# Reading a minibinder interface on an Rrf2 family regulator

The surface this binder covers is mostly helical: a nonpolar stretch of leucine, valine, isoleucine and phenylalanine side chains, bordered by glutamates and arginines. It belongs to an Rrf2 family transcriptional regulator from unclassified Acidobacteriota, and the sequence may represent just one domain.

Target sequence: MQLTKGVEYGIEGILYLARRDDGHPAMIRDISRATAIPETFLSKIFQRLATKGLIRSRRGFRGGFRLARPAERITLREIVEALQGPIEFHRCLDHLRARGRQHRCHVKRVFRKVQRKVASILEQTTLEDILQATL

The starting minibinder has 73 residues and meets the target mainly through two helices.

Starting binder sequence: DLFRELSPEDQANFRRFERRGDEFMARARAALEEAGLSEAEREEILGRLMWLVEPVEEALLRYLVRREQRRRQ

A model of the two together, with the target as the first chain:
């Protein structure tokens, strides 16, 4: 549950940045007020996004954050993985241990195909696509 | 609920976006059935896949609600 909150708030925060077209960094305080996300939580989330090159931070008295790339060049996969880590379902395979090695190998191959399809769908969805849902 | 706070137009916009999530889940279910997984295995994996979809939908919903609140103020 806490992991889903991090992604939820991260997407909401980066949507706030994507709405801006004035080129100026947004301060954490302003983003926090607009989103109702606590400043300390938002700061941790945005540091993860900045580390992955999705947003840029600026230090100092007038510091803040802005998108590092246009919204149409930021994929949903990048956002999710920055906040939750690589998309993996290997834990779902742990209960197959008792079913023998051949069955586990077959299921792993198919499951990797599903993971690749999930990653591909997320790769094809951009931050701009999410914004367009507001048209 | 937050959905009820949306204008009729934004409710329709949100529902359209939800269909993208539904399509994703349908494709994932089909792939798991082709793999021959049991129903219990499929439901466990599909549940985890909703953990990827749900936060995106919640973020969009919160965004739309806050926009509507600003319009009313």

Every structure here, and every gain, loss or tie, is a computational estimate and not a measurement. Each mutant is made from the current lead, the best binder so far, and compared with it. The starting design is the first lead.

## N13M/F17W

What comes of putting larger nonpolar residues at these first-helix positions? The mutant ranks worse. In the lead, Asn13 hydrogen-bonds to the backbone of target Leu135, and Phe17 rests on target Ile130 and Ala133. Extra bulk may crowd this end of the target, but the model cannot place the mutant reliably enough to show it.

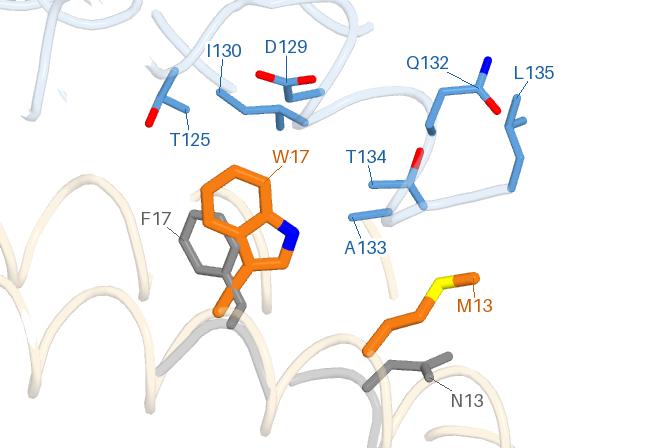
N13M/F17W near target Ile130, Ala133 and Leu135, with old side chains in gray, new ones in orange and target residues in blue. The close-ups each come from a single predicted structure, whose polar contacts are dashed; the discussion ignores those that don't recur across predictions.

## R48Y/P55V

How does the second helix take a tyrosine and a valine? Computed binding goes down. The lead's Arg48 lies against target Phe89 and Cys92, and its Pro55 against target Thr4, Val7 and Glu8. A rigid ring or a branched side chain might fit these places poorly, though no dependable pose emerges to tell which.

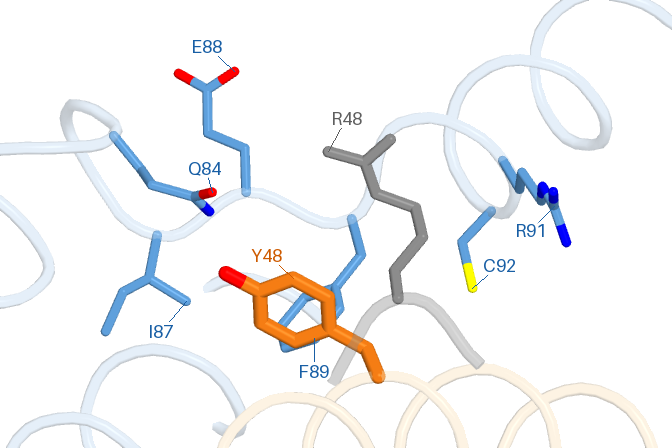
R48Y beside target Phe89, Arg91 and Cys92.

## R27F/A35N/L49F/R66Q

What if two phenylalanines arrive along with two amides? The ranking stays about the same, and the lead is kept. The pose shifts: binder position 27 leaves target Ile121 for Lys113, Val114 and Lys117, while binder Phe49 keeps target Phe89 and exchanges Val118 for Phe111 and Val114. The new Asn35 still hydrogen-bonds to target His106, and position 66 remains marginal. Binder Asn13 and Leu60 lose contacts near the target's C-terminus, so gains and losses may cancel.

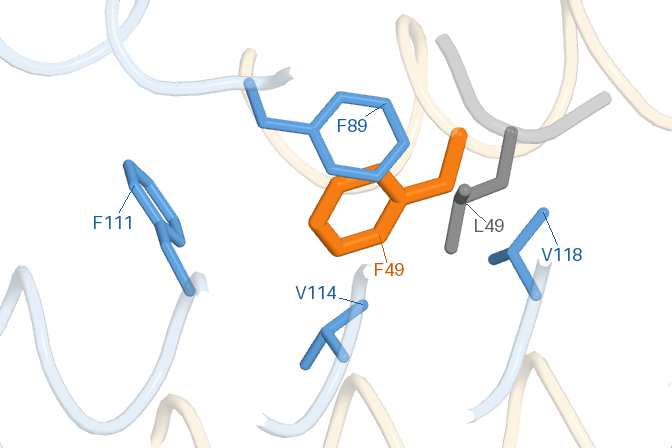
L49F among target Phe89, Phe111, Val114 and Val118.

## E41H/I45W/R67D/R70L

How do substitutions at both ends of the second helix fare? Predicted affinity is far lower, and the binding mode becomes uncertain. In the lead, Glu41 touches target His95, Ile45 fits against target Cys92 and Phe111, and Arg67 hydrogen-bonds to the backbone of target Thr134. Binder Arg70 has no lasting partner. Tryptophan may be too large for the isoleucine's place, but the other substitutions could contribute.

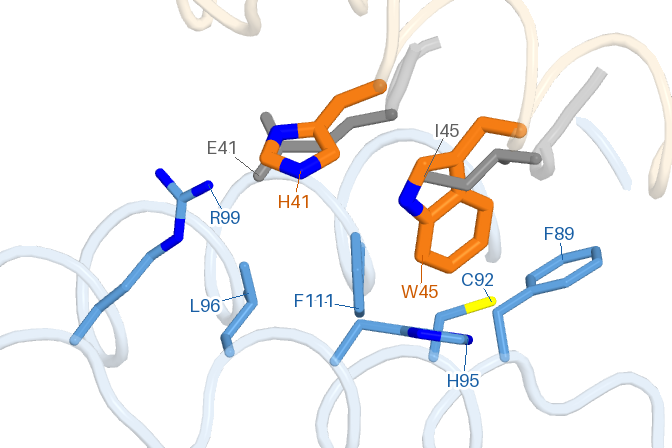
E41H/I45W near target Cys92, His95 and Phe111.

## L32V/E41G

What follows from shortening two side chains? Computed binding hardly moves, so the lead stands. Binder Val32 only grazes target Val114, where leucine sat firmly, and Gly41 gives up the contact with target His95. Neither contact seems essential in its original form.

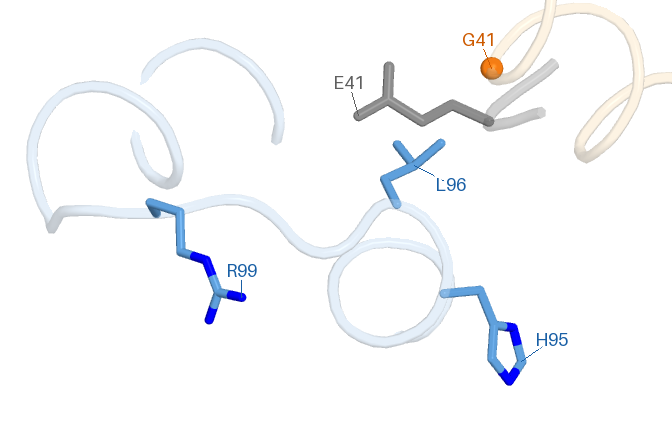
E41G beside target His95 and Leu96.

## F24L/L37H

Does it matter if a ring becomes a leucine and a leucine becomes a histidine? The modelled interaction gets weaker, with no trustworthy pose. The lead's Phe24 covers target Val118 and Ile121, and its loop residue Leu37 touches target Val107. These partners are all nonpolar, so either a smaller side chain at 24 or a more polar one at 37 could explain the loss.

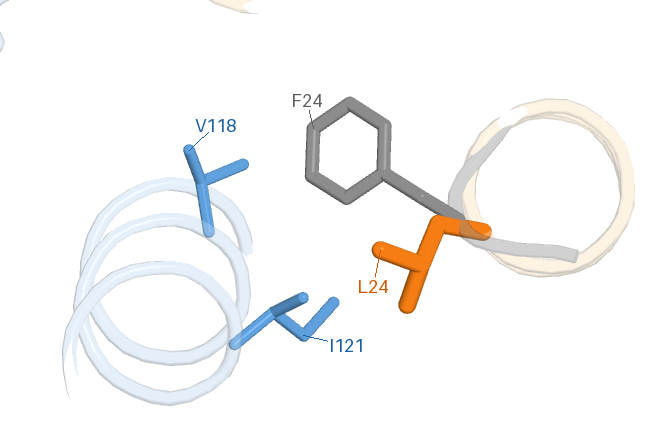
F24L, laid onto the earlier design's pose, with target Val118 and Ile121.

## W51E/P55A

What happens when glutamate and alanine replace tryptophan and proline? The mutant ranks far better, and both substitutions pass into the current lead.

Binder Trp51 used to lean on target Thr4, whereas Glu51 merely brushes target Met1. Binder Ala55 keeps target Glu8 from the proline's wider set of neighbors. Nearby, binder Leu52 now reaches target Val80 and binder Val56 reaches target Ile130, although some packing on target Cys92, Val118 and Ile121 is lost. Proline lacks the backbone hydrogen that a helix needs, so alanine may steady the helix, while removing tryptophan may let it settle. The two effects cannot be separated here.

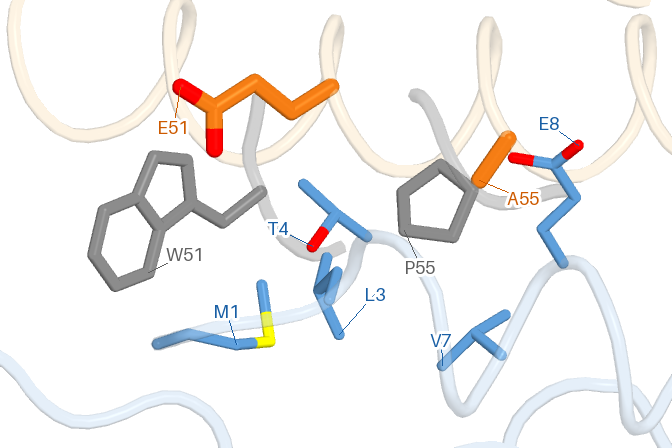
W51E/P55A beside target Met1, Thr4, Val7 and Glu8.

## N13D/L52F/A59K/R70L

How does the design respond to two new charges, a phenylalanine and a leucine? By the model, it is far less likely to bind, and its position is unresolved. The lead's Leu52 meets target Val80, and its Ala59 sits against target Glu8, Ile11 and Glu12. Lysine would complement those glutamates in charge but may lack room, as may the phenylalanine. Binder Asp13 also puts a charge by target Ala133, while position 70 had little contact to lose.

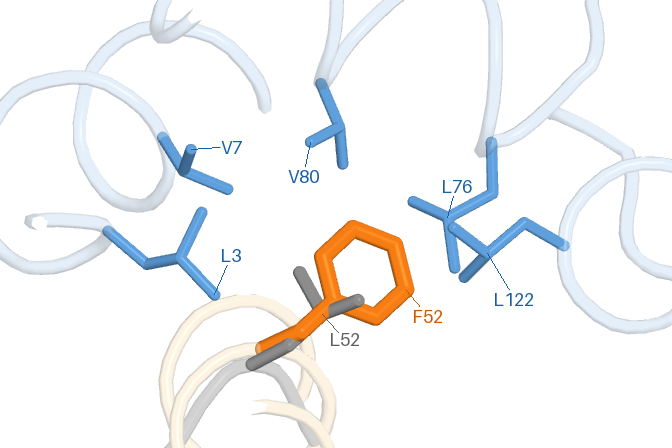
L52F, laid onto the earlier design's pose, near target Val7, Leu76 and Val80.

## E34S/E51L

What is the effect of exchanging two glutamates for uncharged residues? Predicted affinity is lower. Binder Ser34 cannot keep the salt bridge to target Lys117. Binder Leu51 restores packing on target Thr4, but farther along the helix, contacts with target Glu12, Thr35 and Ile130 disappear. A nonpolar residue at 51 may draw the helix into a less favorable position, though the lost salt bridge could also count.

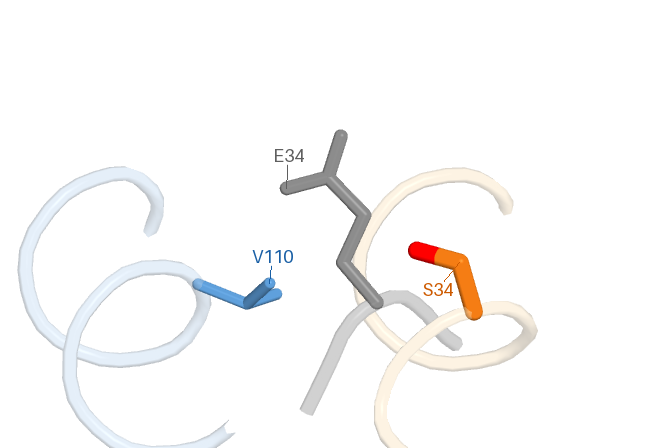
E34S near target Val110, with the old binder laid onto the new pose.

## N13A/A59G/L60F/R67E

What about two smaller residues, a larger one and a charge reversal? The modelled interaction gets stronger, and this mutant becomes the current lead.

Binder Arg67 sat near the like charge of target Arg19, whereas Glu67 forms salt bridges with target Arg19 and Arg20. Binder Phe60 reaches target Ile130, where leucine touched Ala133, and Gly59 makes only light contact with the target's first helix. Binder Ala13 loses the hydrogen bond to target Leu135, but binder Arg16 gains one to the backbone of target Ala133. Better charge pairing and nonpolar coverage are plausible reasons, though no substitution is tested alone.

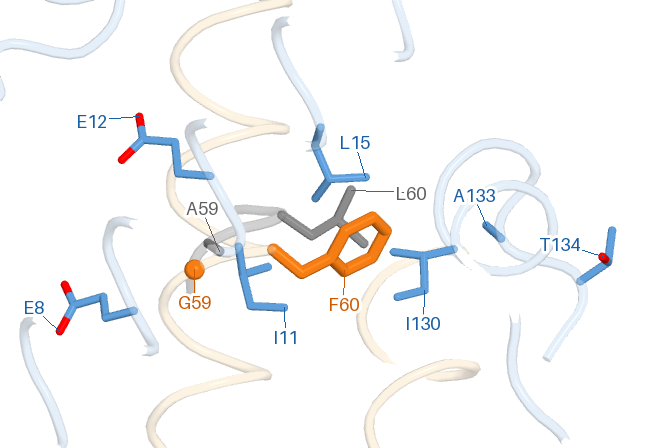
A59G/L60F with target Glu8, Ile11, Glu12 and Ile130.

## A31V/R48Q

Where do a valine at 31 and a glutamine at 48 take the design? Computed binding goes up, and both are carried forward. Binder Val31 settles onto target Val114 and Lys117, which alanine scarcely reached. Binder Gln48 loosens the contact with target Cys92 and removes a positive charge near target Arg91. Either could help. The salt bridge from binder Glu34 to target Lys117 disappears, suggesting that the design can do without it.

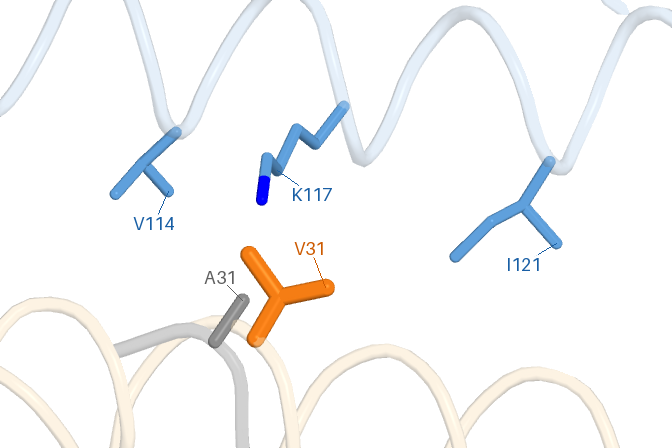
A31V next to target Val114, Lys117 and Ile121.

## A28I/Q48N/L52F/G59N

How does the model judge three larger side chains and a shorter amide? It ranks the mutant far worse and finds no convincing pose. The lead's Ala28 and Gln48 make only glancing contacts, but its Leu52 fits against target Val7 and Val80, and Gly59 faces the target's first helix. Enlarging both 52 and 59 again accompanies a steep drop, which suggests crowding at one or both.

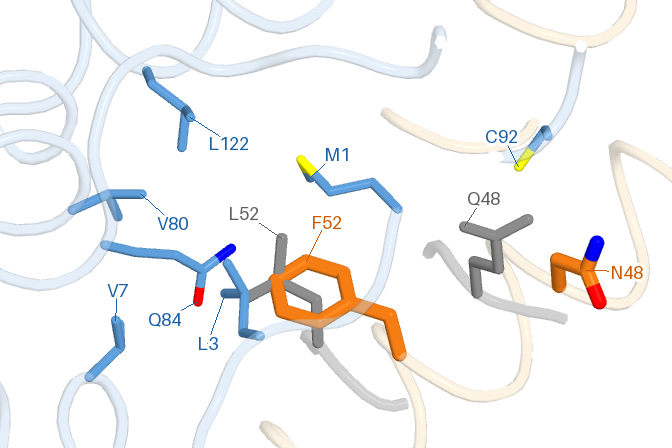
Q48N/L52F with target Val7, Val80, Gln84 and Cys92.

## E57N/E58R

What do asparagine and arginine do in place of neighboring glutamates? Predicted affinity is essentially unchanged, and neither is kept. Binder Arg58 turns a like-charge encounter with target Glu8 into a salt bridge, while position 57 stays clear of the target. Binder Val56 loses target Leu76. The new bridge may add little because water competes for exposed charges.

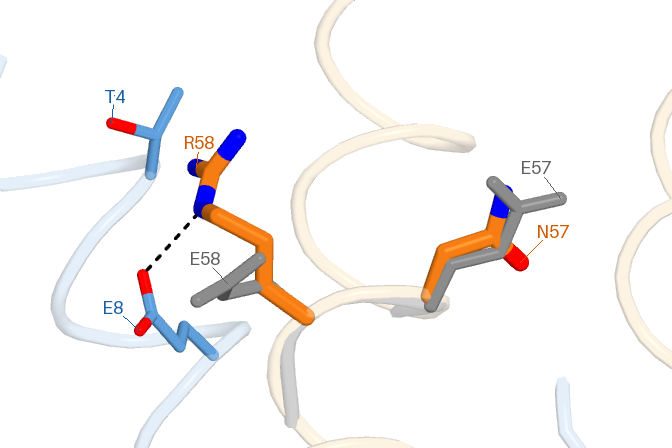
E57N/E58R near target Thr4 and Glu8.

## D10L/R27Q

Does removing two charges from the first helix make a difference? The mutant ranks about level with the lead, which stays. Binder position 10 has no steady partner either way. Binder Gln27 still lies on target Ile121 but drops the hydrogen bond to target Gln124, so that bond appears dispensable.

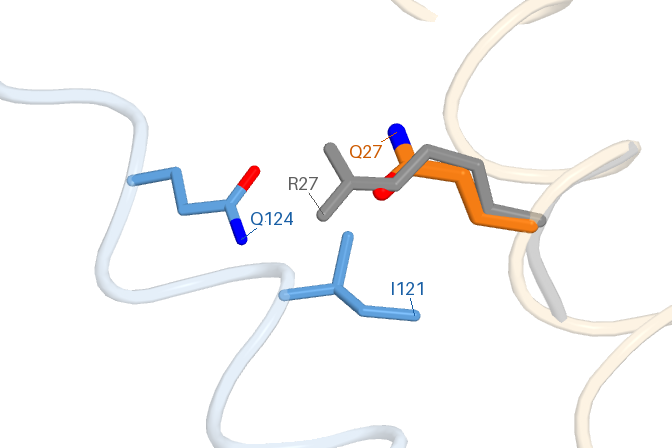
R27Q beside target Ile121 and Gln124.

## R4D/E58R

And if the arginine at 58 is paired with an aspartate at 4? The modelled interaction is about as strong as before, leaving the lead in place. Binder position 4 stays off the interface, and Arg58 again bridges to target Glu8. An attractive-looking charge pair once more brings no net gain.

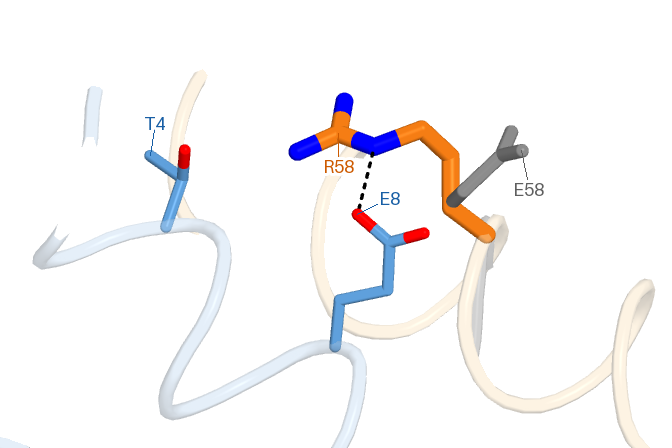
E58R with target Thr4 and Glu8.

## G59D/R62E

What results from adding two acidic residues to the second helix? Computed binding falls sharply, and the model loses confidence in the complex. The lead's Arg62 forms a salt bridge with target Glu12 and a hydrogen bond to the backbone of target Thr35. Glutamate can supply neither, and binder Asp59 would add negative charge beside target Glu8 and Glu12. Repulsion is a likely cause, perhaps together with crowding.

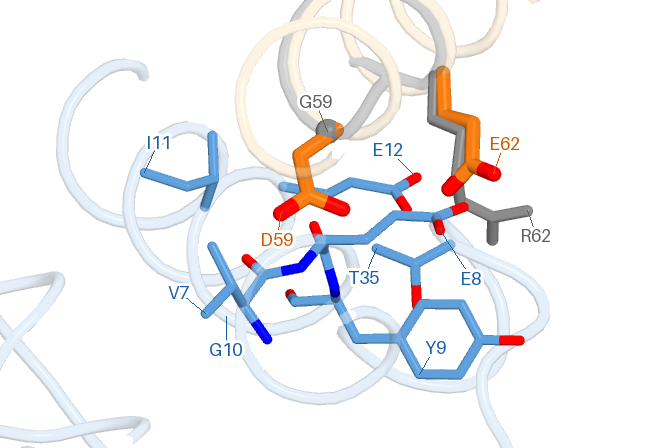
G59D/R62E, laid onto the earlier design's pose, near target Glu8, Glu12 and Thr35.

## A13P/L32G/Q48V/G59L

How do proline, glycine, valine and leucine fare together? The mutant is far less likely to bind, by the model, and has no well-defined pose. Proline and glycine can destabilize the binder's first helix, where Ala13 touches target Thr134 and Leu32 touches target Val114. Binder Val48 replaces a lightly engaged glutamine. Leucine joins lysine, asparagine and aspartate as a residue at 59 seen in a steep decline, pointing to size as a problem, although each comes with other substitutions.

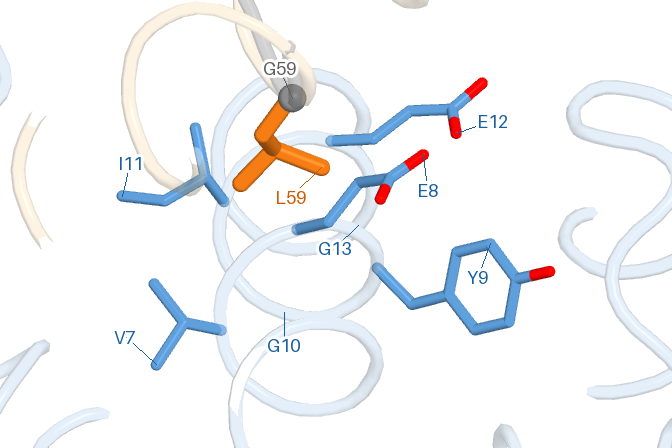
G59L, laid onto the earlier design's pose, against target Glu8, Ile11 and Glu12.

## R27V/E51S

What changes when two long, charged residues become short and neutral? Predicted affinity drops. Binder Val27 keeps target Ile121 and loses the bond to target Gln124, much as glutamine did without penalty. Binder Ser51 skims target Thr4 just as glutamate does, and binder Glu41 slips off target Phe111. These contacts do not clearly explain the result, though valine and serine both favor helices less than the residues they replace.

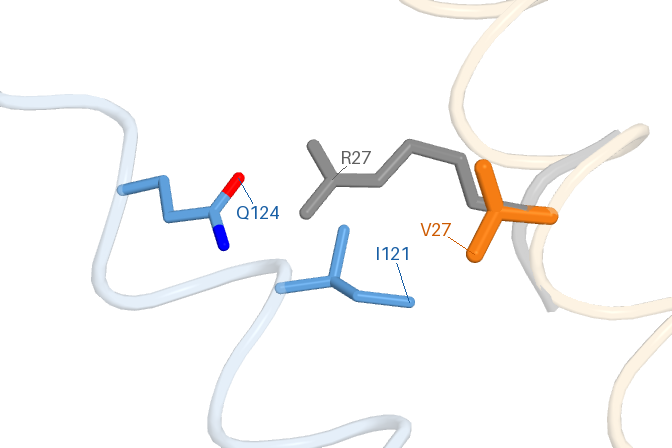
R27V beside target Ile121 and Gln124.

## Q48E/R66N

How do a glutamate at 48 and an asparagine at 66 compare with the lead? They rank about the same and are not adopted. Binder Glu48 gains hydrogen bonds to the backbone of target His90, Arg91 and Cys92, and binder Glu51 bridges to target Arg91. Meanwhile, binder Asn66 reduces a salt bridge with target Glu12 to a hydrogen bond and lets go of target Thr35. One change may offset the other.

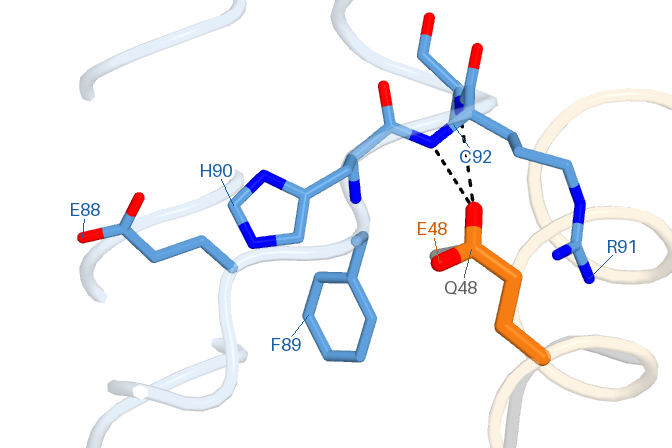
Q48E along target Phe89, His90, Arg91 and Cys92.

## The resulting complex

The best design overall carries N13A/A31V/R48Q/W51E/P55A/A59G/L60F/R67E. It ranks far better than the start, and its interface is predicted with confidence.

Final binder sequence: DLFRELSPEDQAAFRRFERRGDEFMARARAVLEEAGLSEAEREEILGQLMELVEAVEEGFLRYLVREEQRRRQ

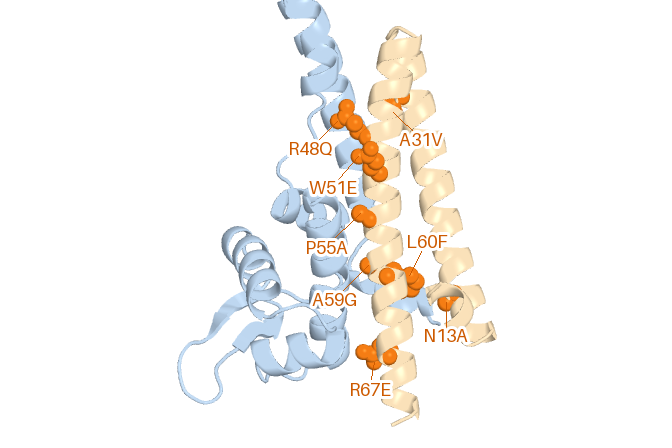
The whole final complex, with the target in pale blue, the binder in pale orange and side chains that differ from the start as orange spheres.

## What this target wants from a binder

The predictions favor a continuous nonpolar face, though every lesson comes from substitutions made in groups. On the binder's first helix, Phe24 covers target Val118, Ile121 and Leu122, and Val31 meets target Val114. Binder Leu37, Ile45 and Leu49 pack around target Phe89 and Phe111. Binder Leu52 and Val56 offer medium-sized aliphatic side chains to target Val7, Ile11, Leu76 and Val80, while Phe17 and Phe60 bring rings to target Ile130.

Along the target's first helix, the model prefers small binder residues, with alanine at 55 and glycine or alanine at 59, and it favors glutamate at 51. Charge at the rim is best matched to the target, with binder Arg62 facing target Glu12 and binder Glu67 facing target Arg19 and Arg20. Reversing the charge at binder position 58 brings no predicted benefit.

The predictions argue against anything larger than alanine at binder position 59, added bulk at 45 or 52, acidic residues facing target Glu12, and proline within the binding helices.